# A minibinder for a Thioalkalivibrio Lcl domain protein

The target is an Lcl C-terminal domain-containing protein from Thioalkalivibrio, possibly just one domain of it. Its site consists mostly of loops and strands rich in aromatic side chains.

Target sequence: MKRLIAGVALLLAAPLMASADPGDSRYEPIAEGAVIHDHQTGLQWMRCSLGQSWTGQSCSGRADRFTWDQARDLNTEFAGKDGWRLPTMDELQTLVEYRMFNPAIDPTAFPETPPSNFWSSSEAAYDAYYAWSVHFANGFSNWRHKRQRFEARLVRDPE

Starting binder, 64 residues: DDEDELTNEEMAQMKEAHEKIMADPELAEIYYELRKAKPKSKEPQSARDMLMIMKLMIKIKEQQ

Predicted structure:
């Protein structure tokens, strides 16, 4: 049976582009550090979980929690930019760092990330009462009842 | 609902399992592939089910 060479091609491309080596520039702080530009996806992220405050060095305070309907309706101006929205499940999952645990996210790029569920805008395919979340303690994706209150990290499209 | 949340003991077990997996290049590669594939094509899985899978990976490797 022919084995796929897709893994080899992925190895050659993905490690060089998505590497997390010391000094790696995947995550570039912009807007005085309050926004993270992700060079792997082109997306821009609020550095802090919504409800925390960027101090110039870290994220301080308690992250807010939202029902899914509240999180979906989030729309704000931040750092002189508009277009901040709840990420899709696919977008939010790009932040998961499987080599990290509790939280499963780059702690330099996203300091003080709660090791808890974060909402995505993606609804569960088979049940209208549920939407996808990512749990950043372990980085696993689950659907959760939309009434539950979880954190949010907002994203905007590349400029 | 809350049945998917890990207890403190289960979190400690998952942390230990994660450390063992990351310390073994073969296990780390398998774990990467499992994590890469799940978000786009699978039903939700409980964290407890994933802990069981992680423990099984380690047990199989230790028996080789």
């Amino acid at each position: 049976m022919k084995r796929l060479i897709a893994g080899v091609a992925l190895l050659l491309a993905a490690p060089l582009m998505a590497s997390a080596d010391p000094g790696d520039s995947r995550y570039e702080p912009i807007a005085e550090g309050a926004v993270i530009h992700d060079h792997q996806t082109g997306l821009q992220w609020m550095r802090c979980s919504l409800g925390q405050s960027w101090t110039g060095q870290s994220c301080s305070g308690r992250a807010d929690r939202f029902t899914w309907d509240q999180a979906r309706d989030l729309n704000t101006e931040f750092a002189g930019k508009d277009g901040w929205r709840l990420p899709t499940m696919d977008e939010l999952q790009t932040l998961v760092e499987y080599r990290m645990f509790n939280p499963a996210i780059d702690p330099t790029a996203f300091p003080e990330t709660p090791p808890s569920n974060f909402w995505s805008s993606s609804e569960a395919a088979y049940d209208a009462y549920y939407a996808w979340s990512v749990h950043f303690a372990n980085g696993f994706s689950n659907w959760r009842h939309k009434r539950q209150r979880f954190e949010a990290r907002l994203v905007r499209d590349p400029e | 609902d809350d049945e998917d949340e890990l207890t403190n003991e289960e979190m400690a077990q998952m942390k230990e399992a994660h450390e063992k997996i990351m310390a073994d290049p073969e296990l780390a590669e398998i774990y990467y592939e499992l994590r890469k594939a799940k978000p786009k094509s699978k039903e939700p899985q409980s964290a407890r089910d994933m802990l069981m899978i992680m423990k099984l990976m380690i047990k199989i490797k230790e028996q080789q």

The binder's first helix lies against target F101, its second against target Y98 and its third against target F140, while a connecting loop meets target W132, N142 and W143. Every structure and binding effect here is computed rather than measured.

Each trial mutates the best design so far and is compared with it. Residues belong to the binder unless identified as the target's.

## The binder's loops

Is the K42R variant predicted to bind the target more strongly?

Result: No, it appears comparable. In the connecting loop, K42 only grazes target W132, whereas arginine forms a salt bridge with target D90. Neither that nor a new contact between A47 and target F140 brings a gain, so K42 stays.

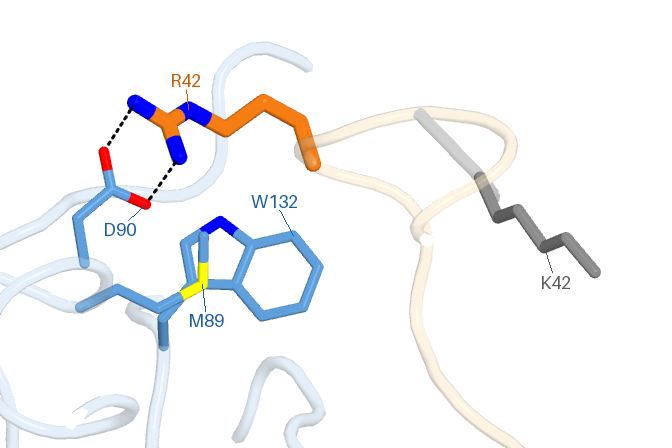
K42R near target M89, D90 and W132, with the old side chain in gray, the new in orange and target residues in blue. Dashes in these pictures mark polar contacts in a single prediction; some don't hold up in repeat predictions, and the text doesn't count them.

Does D1R strengthen the modelled binding?

Result: No, it stays about the same. The backbone of D1 hydrogen-bonds to target R144, while arginine finds no lasting partner, suggesting that this terminal bond contributes little. We keep D1.

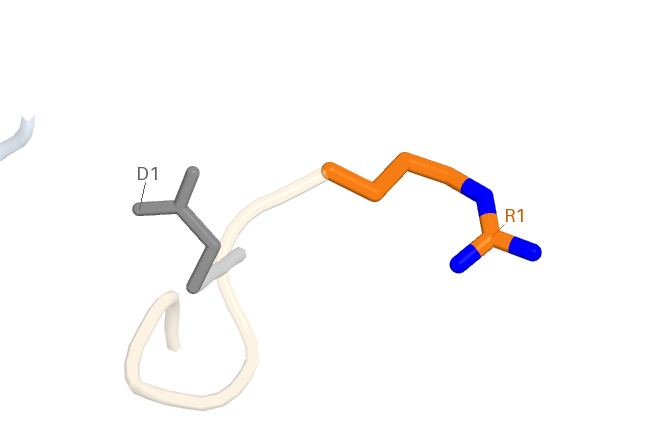
D1R, with no target residue close enough to draw.

What is the expected binding outcome of S46D?

Result: Probably improved binding, and we carry it forward. Serine and aspartate both just brush target N142, so contacts do not explain the gain. Aspartate might stabilize the start of the nearby third helix.

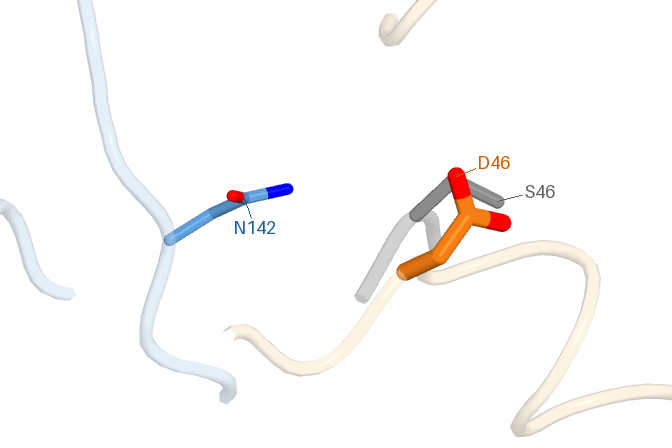
S46D beside target N142.

## The helices and the target's aromatic loops

Should we expect Y31E to boost binding?

Result: No, expect a steep decline. Y31, in the second helix, rests against target Y98; with glutamate, the binder cannot be placed reliably. A charged group probably suits this aromatic patch much less than a ring does, and Y31 stays.

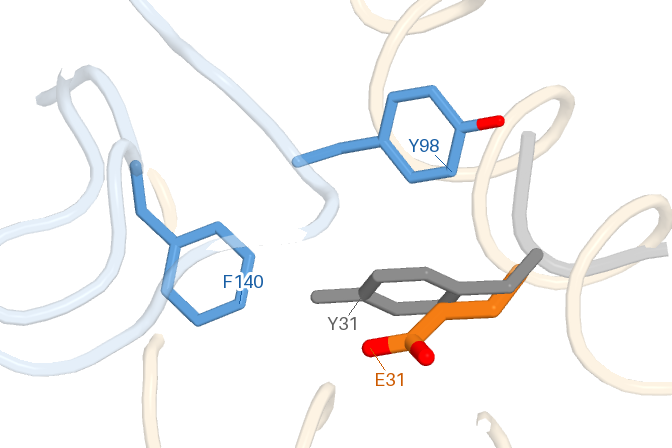
Y31E overlaid on the earlier pose, with target Y98 and F140.

Is the M14L variant predicted to bind more strongly?

Result: No, it appears comparable. From the first helix, either hydrophobic side chain reaches target F101, N138 and F140. Elsewhere, A47 gains contact with target F140, while Y31 leaves target Y98 and R35 loses its hydrogen bond to target N138. We keep methionine.

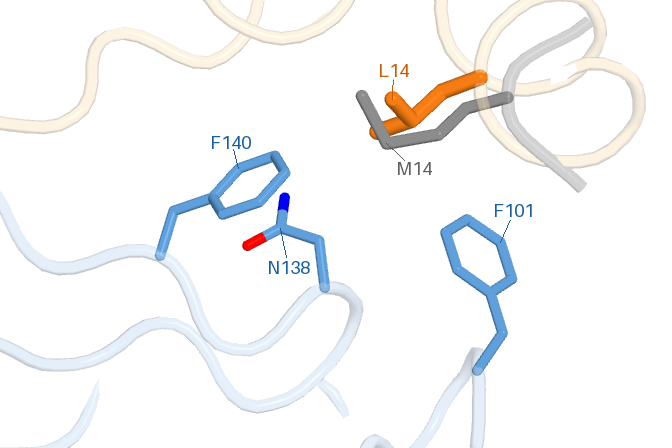
M14L with target F101, N138 and F140.

Does H18V strengthen the computed binding?

Result: No, it gets much weaker. H18, in the first helix, hydrogen-bonds to the backbone of target Y98 and nestles against target R99, M100 and F101. The variant has no dependable pose, plausibly because valine's short side chain supplies neither the bond nor the reach. H18 stays.

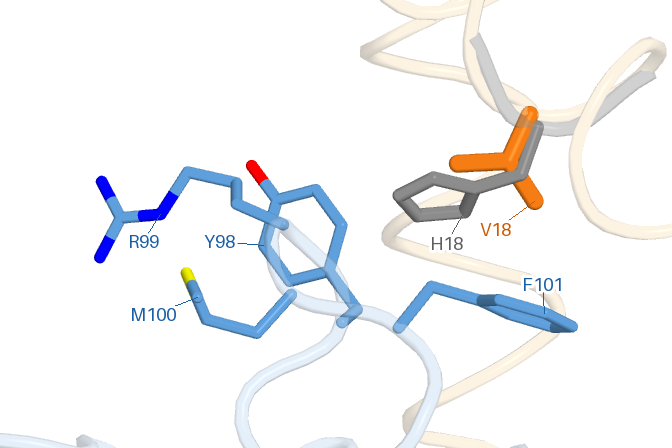
H18V overlaid on the earlier pose, with target Y98, R99, M100 and F101.

What is the expected outcome of R35G?

Result: Probably improved binding, and glycine is carried forward. From the second helix, arginine lies against target Y98 and F140 and hydrogen-bonds to the backbone of target N138 and G139. With glycine the binder shifts: the G35 backbone bonds to target Y98, and Y31 reaches target F140. Removing bulk may allow a closer fit that outweighs glycine's usual cost in a helix.

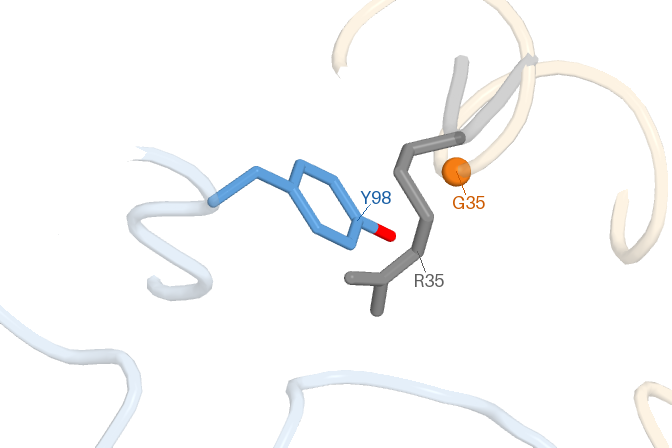
R35G beside target Y98, with the old binder overlaid on the new pose.

Should we expect P25L to boost binding?

Result: No, expect a large decline. Neither residue at this second-helix position holds a steady target contact, yet the binder moves. K38 and P39 gain target D90 and W132, respectively, while E5, M14 and P44 lose target H135, F140 and N142. Proline may help set the arrangement of the helices, and we keep it.

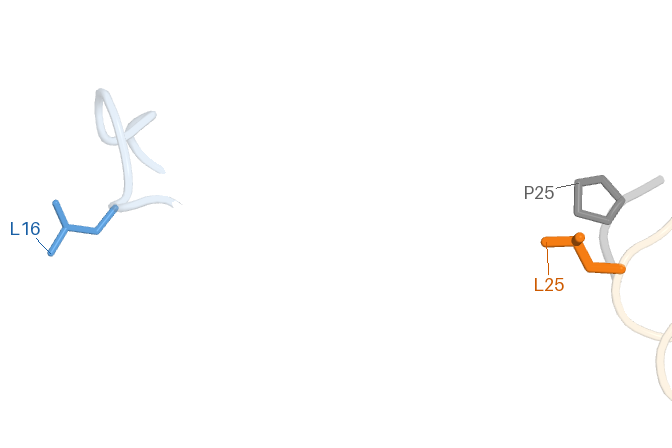
P25L near target L16.

Is the K15E variant predicted to bind more strongly?

Result: No, it appears comparable. Both residues lean on target F101 from the first helix, perhaps through their hydrocarbon stems, which would make charge secondary. The D1 backbone also gains a hydrogen bond to target Q148, but K15 stays.

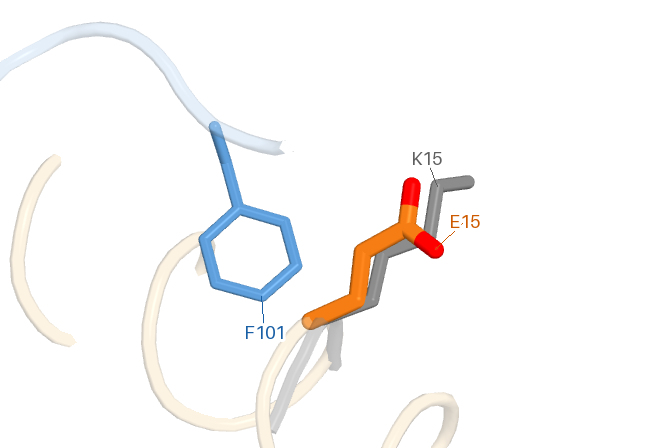
K15E beside target F101.

Does M50Q strengthen the modelled binding?

Result: No, it gets far weaker. M50, in the third helix, sits against target F140. Glutamine keeps that contact and adds a hydrogen bond to target N138, but the binder shifts, with the same gains and losses elsewhere as for P25L. This spot seems to prefer a nonpolar side chain, and M50 stays.

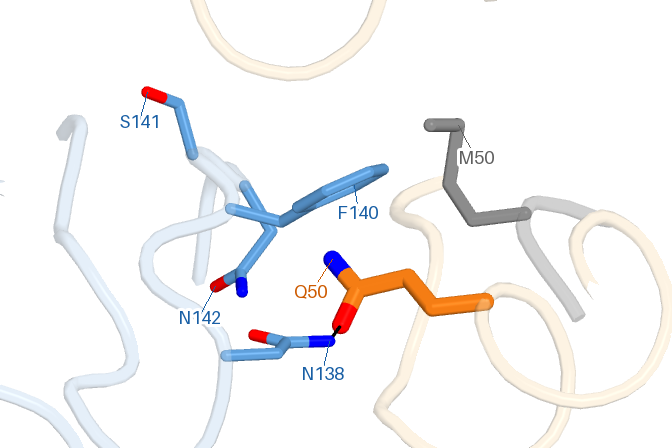
M50Q with target N138, F140, S141 and N142.

## The rim of the interface

What is the expected outcome of D4E?

Result: Probably diminished binding. D4, in the N-terminal loop, forms a salt bridge with target R144, which glutamate fails to maintain. The binder shifts toward contacts with target D90 and W132, while E5 loses target H135 and M14 loses target N138 and F140. Since the charge is unchanged, side-chain length probably matters. We keep D4.

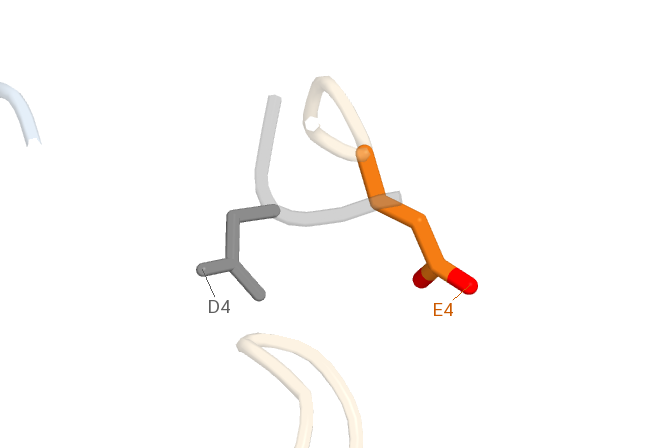
D4E, with no target residue near enough to show.

Should we expect E29V to boost binding?

Result: No, expect a decline. Neither residue steadily engages the target, but the pose changes, again separating E5 from target H135 and M14 from target F140. The effect may be indirect, with branched valine unsettling the second helix. E29 stays.

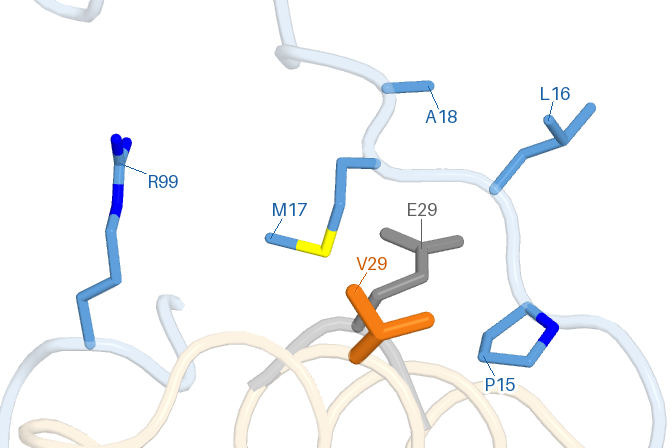
E29V with target P15, L16, M17, A18 and R99.

Is the variant combining K42G and E43I predicted to bind more strongly?

Result: Yes, it appears to, and both mutations are carried forward. In the connecting loop, glycine gives up lysine's faint contact with target W132 and W143, while isoleucine skims target W132 just as glutamate does. These contacts do not explain the gain, and neither mutation can be credited alone.

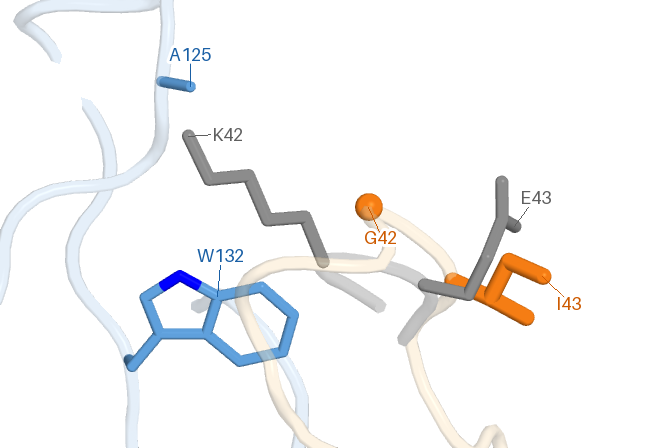
K42G and E43I with target A125 and W132.

Does E3P strengthen the computed binding?

Result: No, it stays about the same. This N-terminal position trades a glancing contact with target Q148 for one with target R144, and K38 comes to rest on target S141. We keep E3.

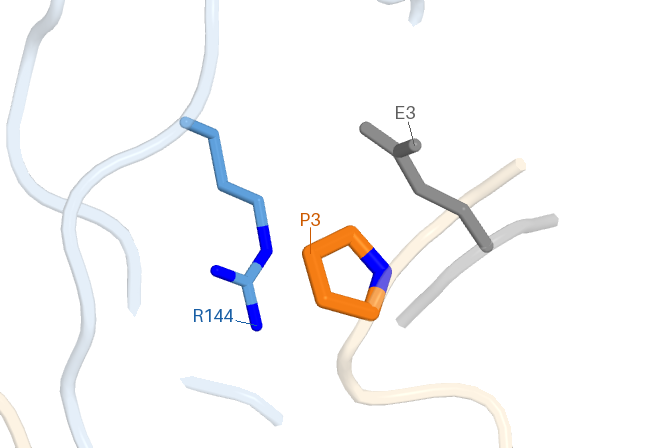
E3P near target R144, with the old binder overlaid on the new pose.

What is the expected outcome of E3P together with K15E?

Result: Probably diminished binding, so neither is kept. Proline again grazes target R144, and glutamate still meets target F101. Despite new contacts elsewhere, including a salt bridge from K38 to target D90, M14 loses target N138 and F140, and P44 loses target W132. Each mutation is neutral alone, though K15E's test uses an earlier design, so tolerated mutations may not combine safely.

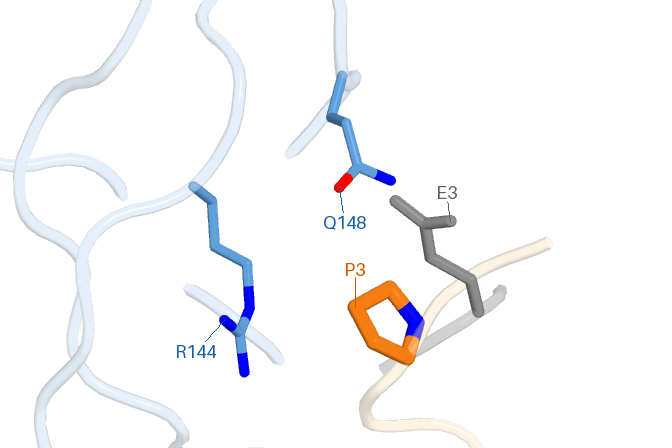
E3P with target R144 and Q148.

Should we expect E3P with Y32E to boost binding?

Result: No, expect no change. Y32, in the second helix, touches target Y98 and R99 and hydrogen-bonds to the latter. Glutamate retains only target Y98, and P3 has no lasting partner. The bond to target R99 seems dispensable in this combination, and neither mutation is kept.

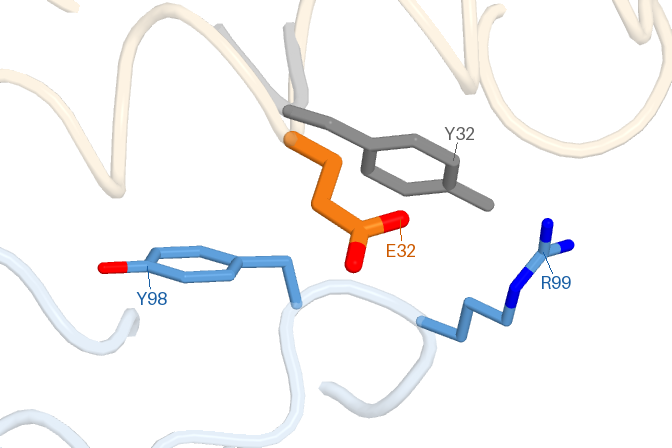
Y32E with target Y98 and R99.

Is the Q63A variant predicted to bind more strongly?

Result: No, it appears comparable. At this end of the third helix, neither glutamine nor alanine maintains contact with the target. Q63 stays.

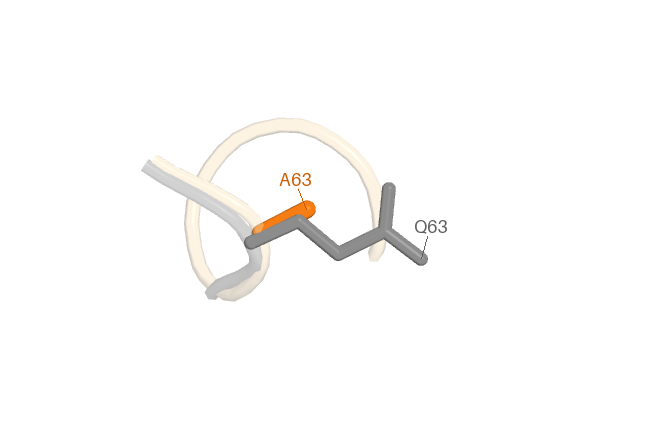
Q63A, with no target residue within drawing range.

## What the target wants from a binder

The best design overall carries R35G, K42G, E43I and S46D. It is predicted to bind far better than the starting design, with a confidently modelled interface.

Final sequence: DDEDELTNEEMAQMKEAHEKIMADPELAEIYYELGKAKPKSGIPQDARDMLMIMKLMIKIKEQQ

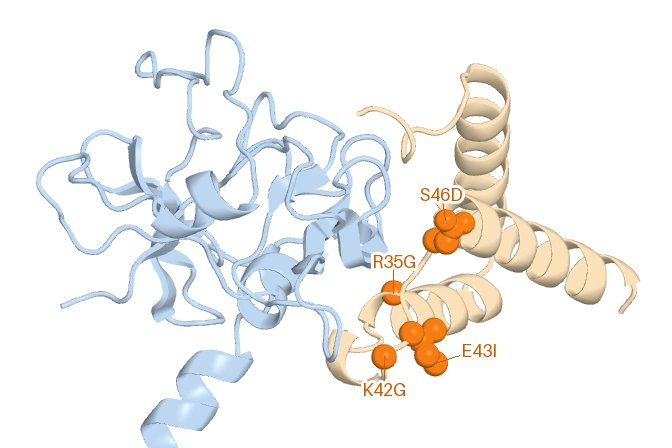
The final complex, with the target in pale blue, the binder in pale orange and the mutated side chains as orange spheres.

The predictions favor hydrophobic and aromatic cover for target Y98, F101 and F140: tyrosine at binder position 31, methionine at 50, and methionine or leucine at 14. They also favor histidine at 18, which bonds to the target's backbone, and glycine over arginine at 35, where the binder's own backbone meets target Y98.

Around that center, they favor aspartate at 4 to pair with target R144, aspartate at 46, and G42 together with I43. Positions 1, 3, 15, 32 and 63 tolerate the mutations tried, except when E3P and K15E come together.

The predictions argue against negative charge at 31, a polar amide at 50, a short branched side chain at 18 and a longer acid at 4. They also favor preserving P25 and E29, which seem to support the pose without steadily touching the target. A new salt bridge to target D90 never accompanies an improvement, whereas losing the contact between M14 and target F140 repeatedly accompanies weaker predicted binding.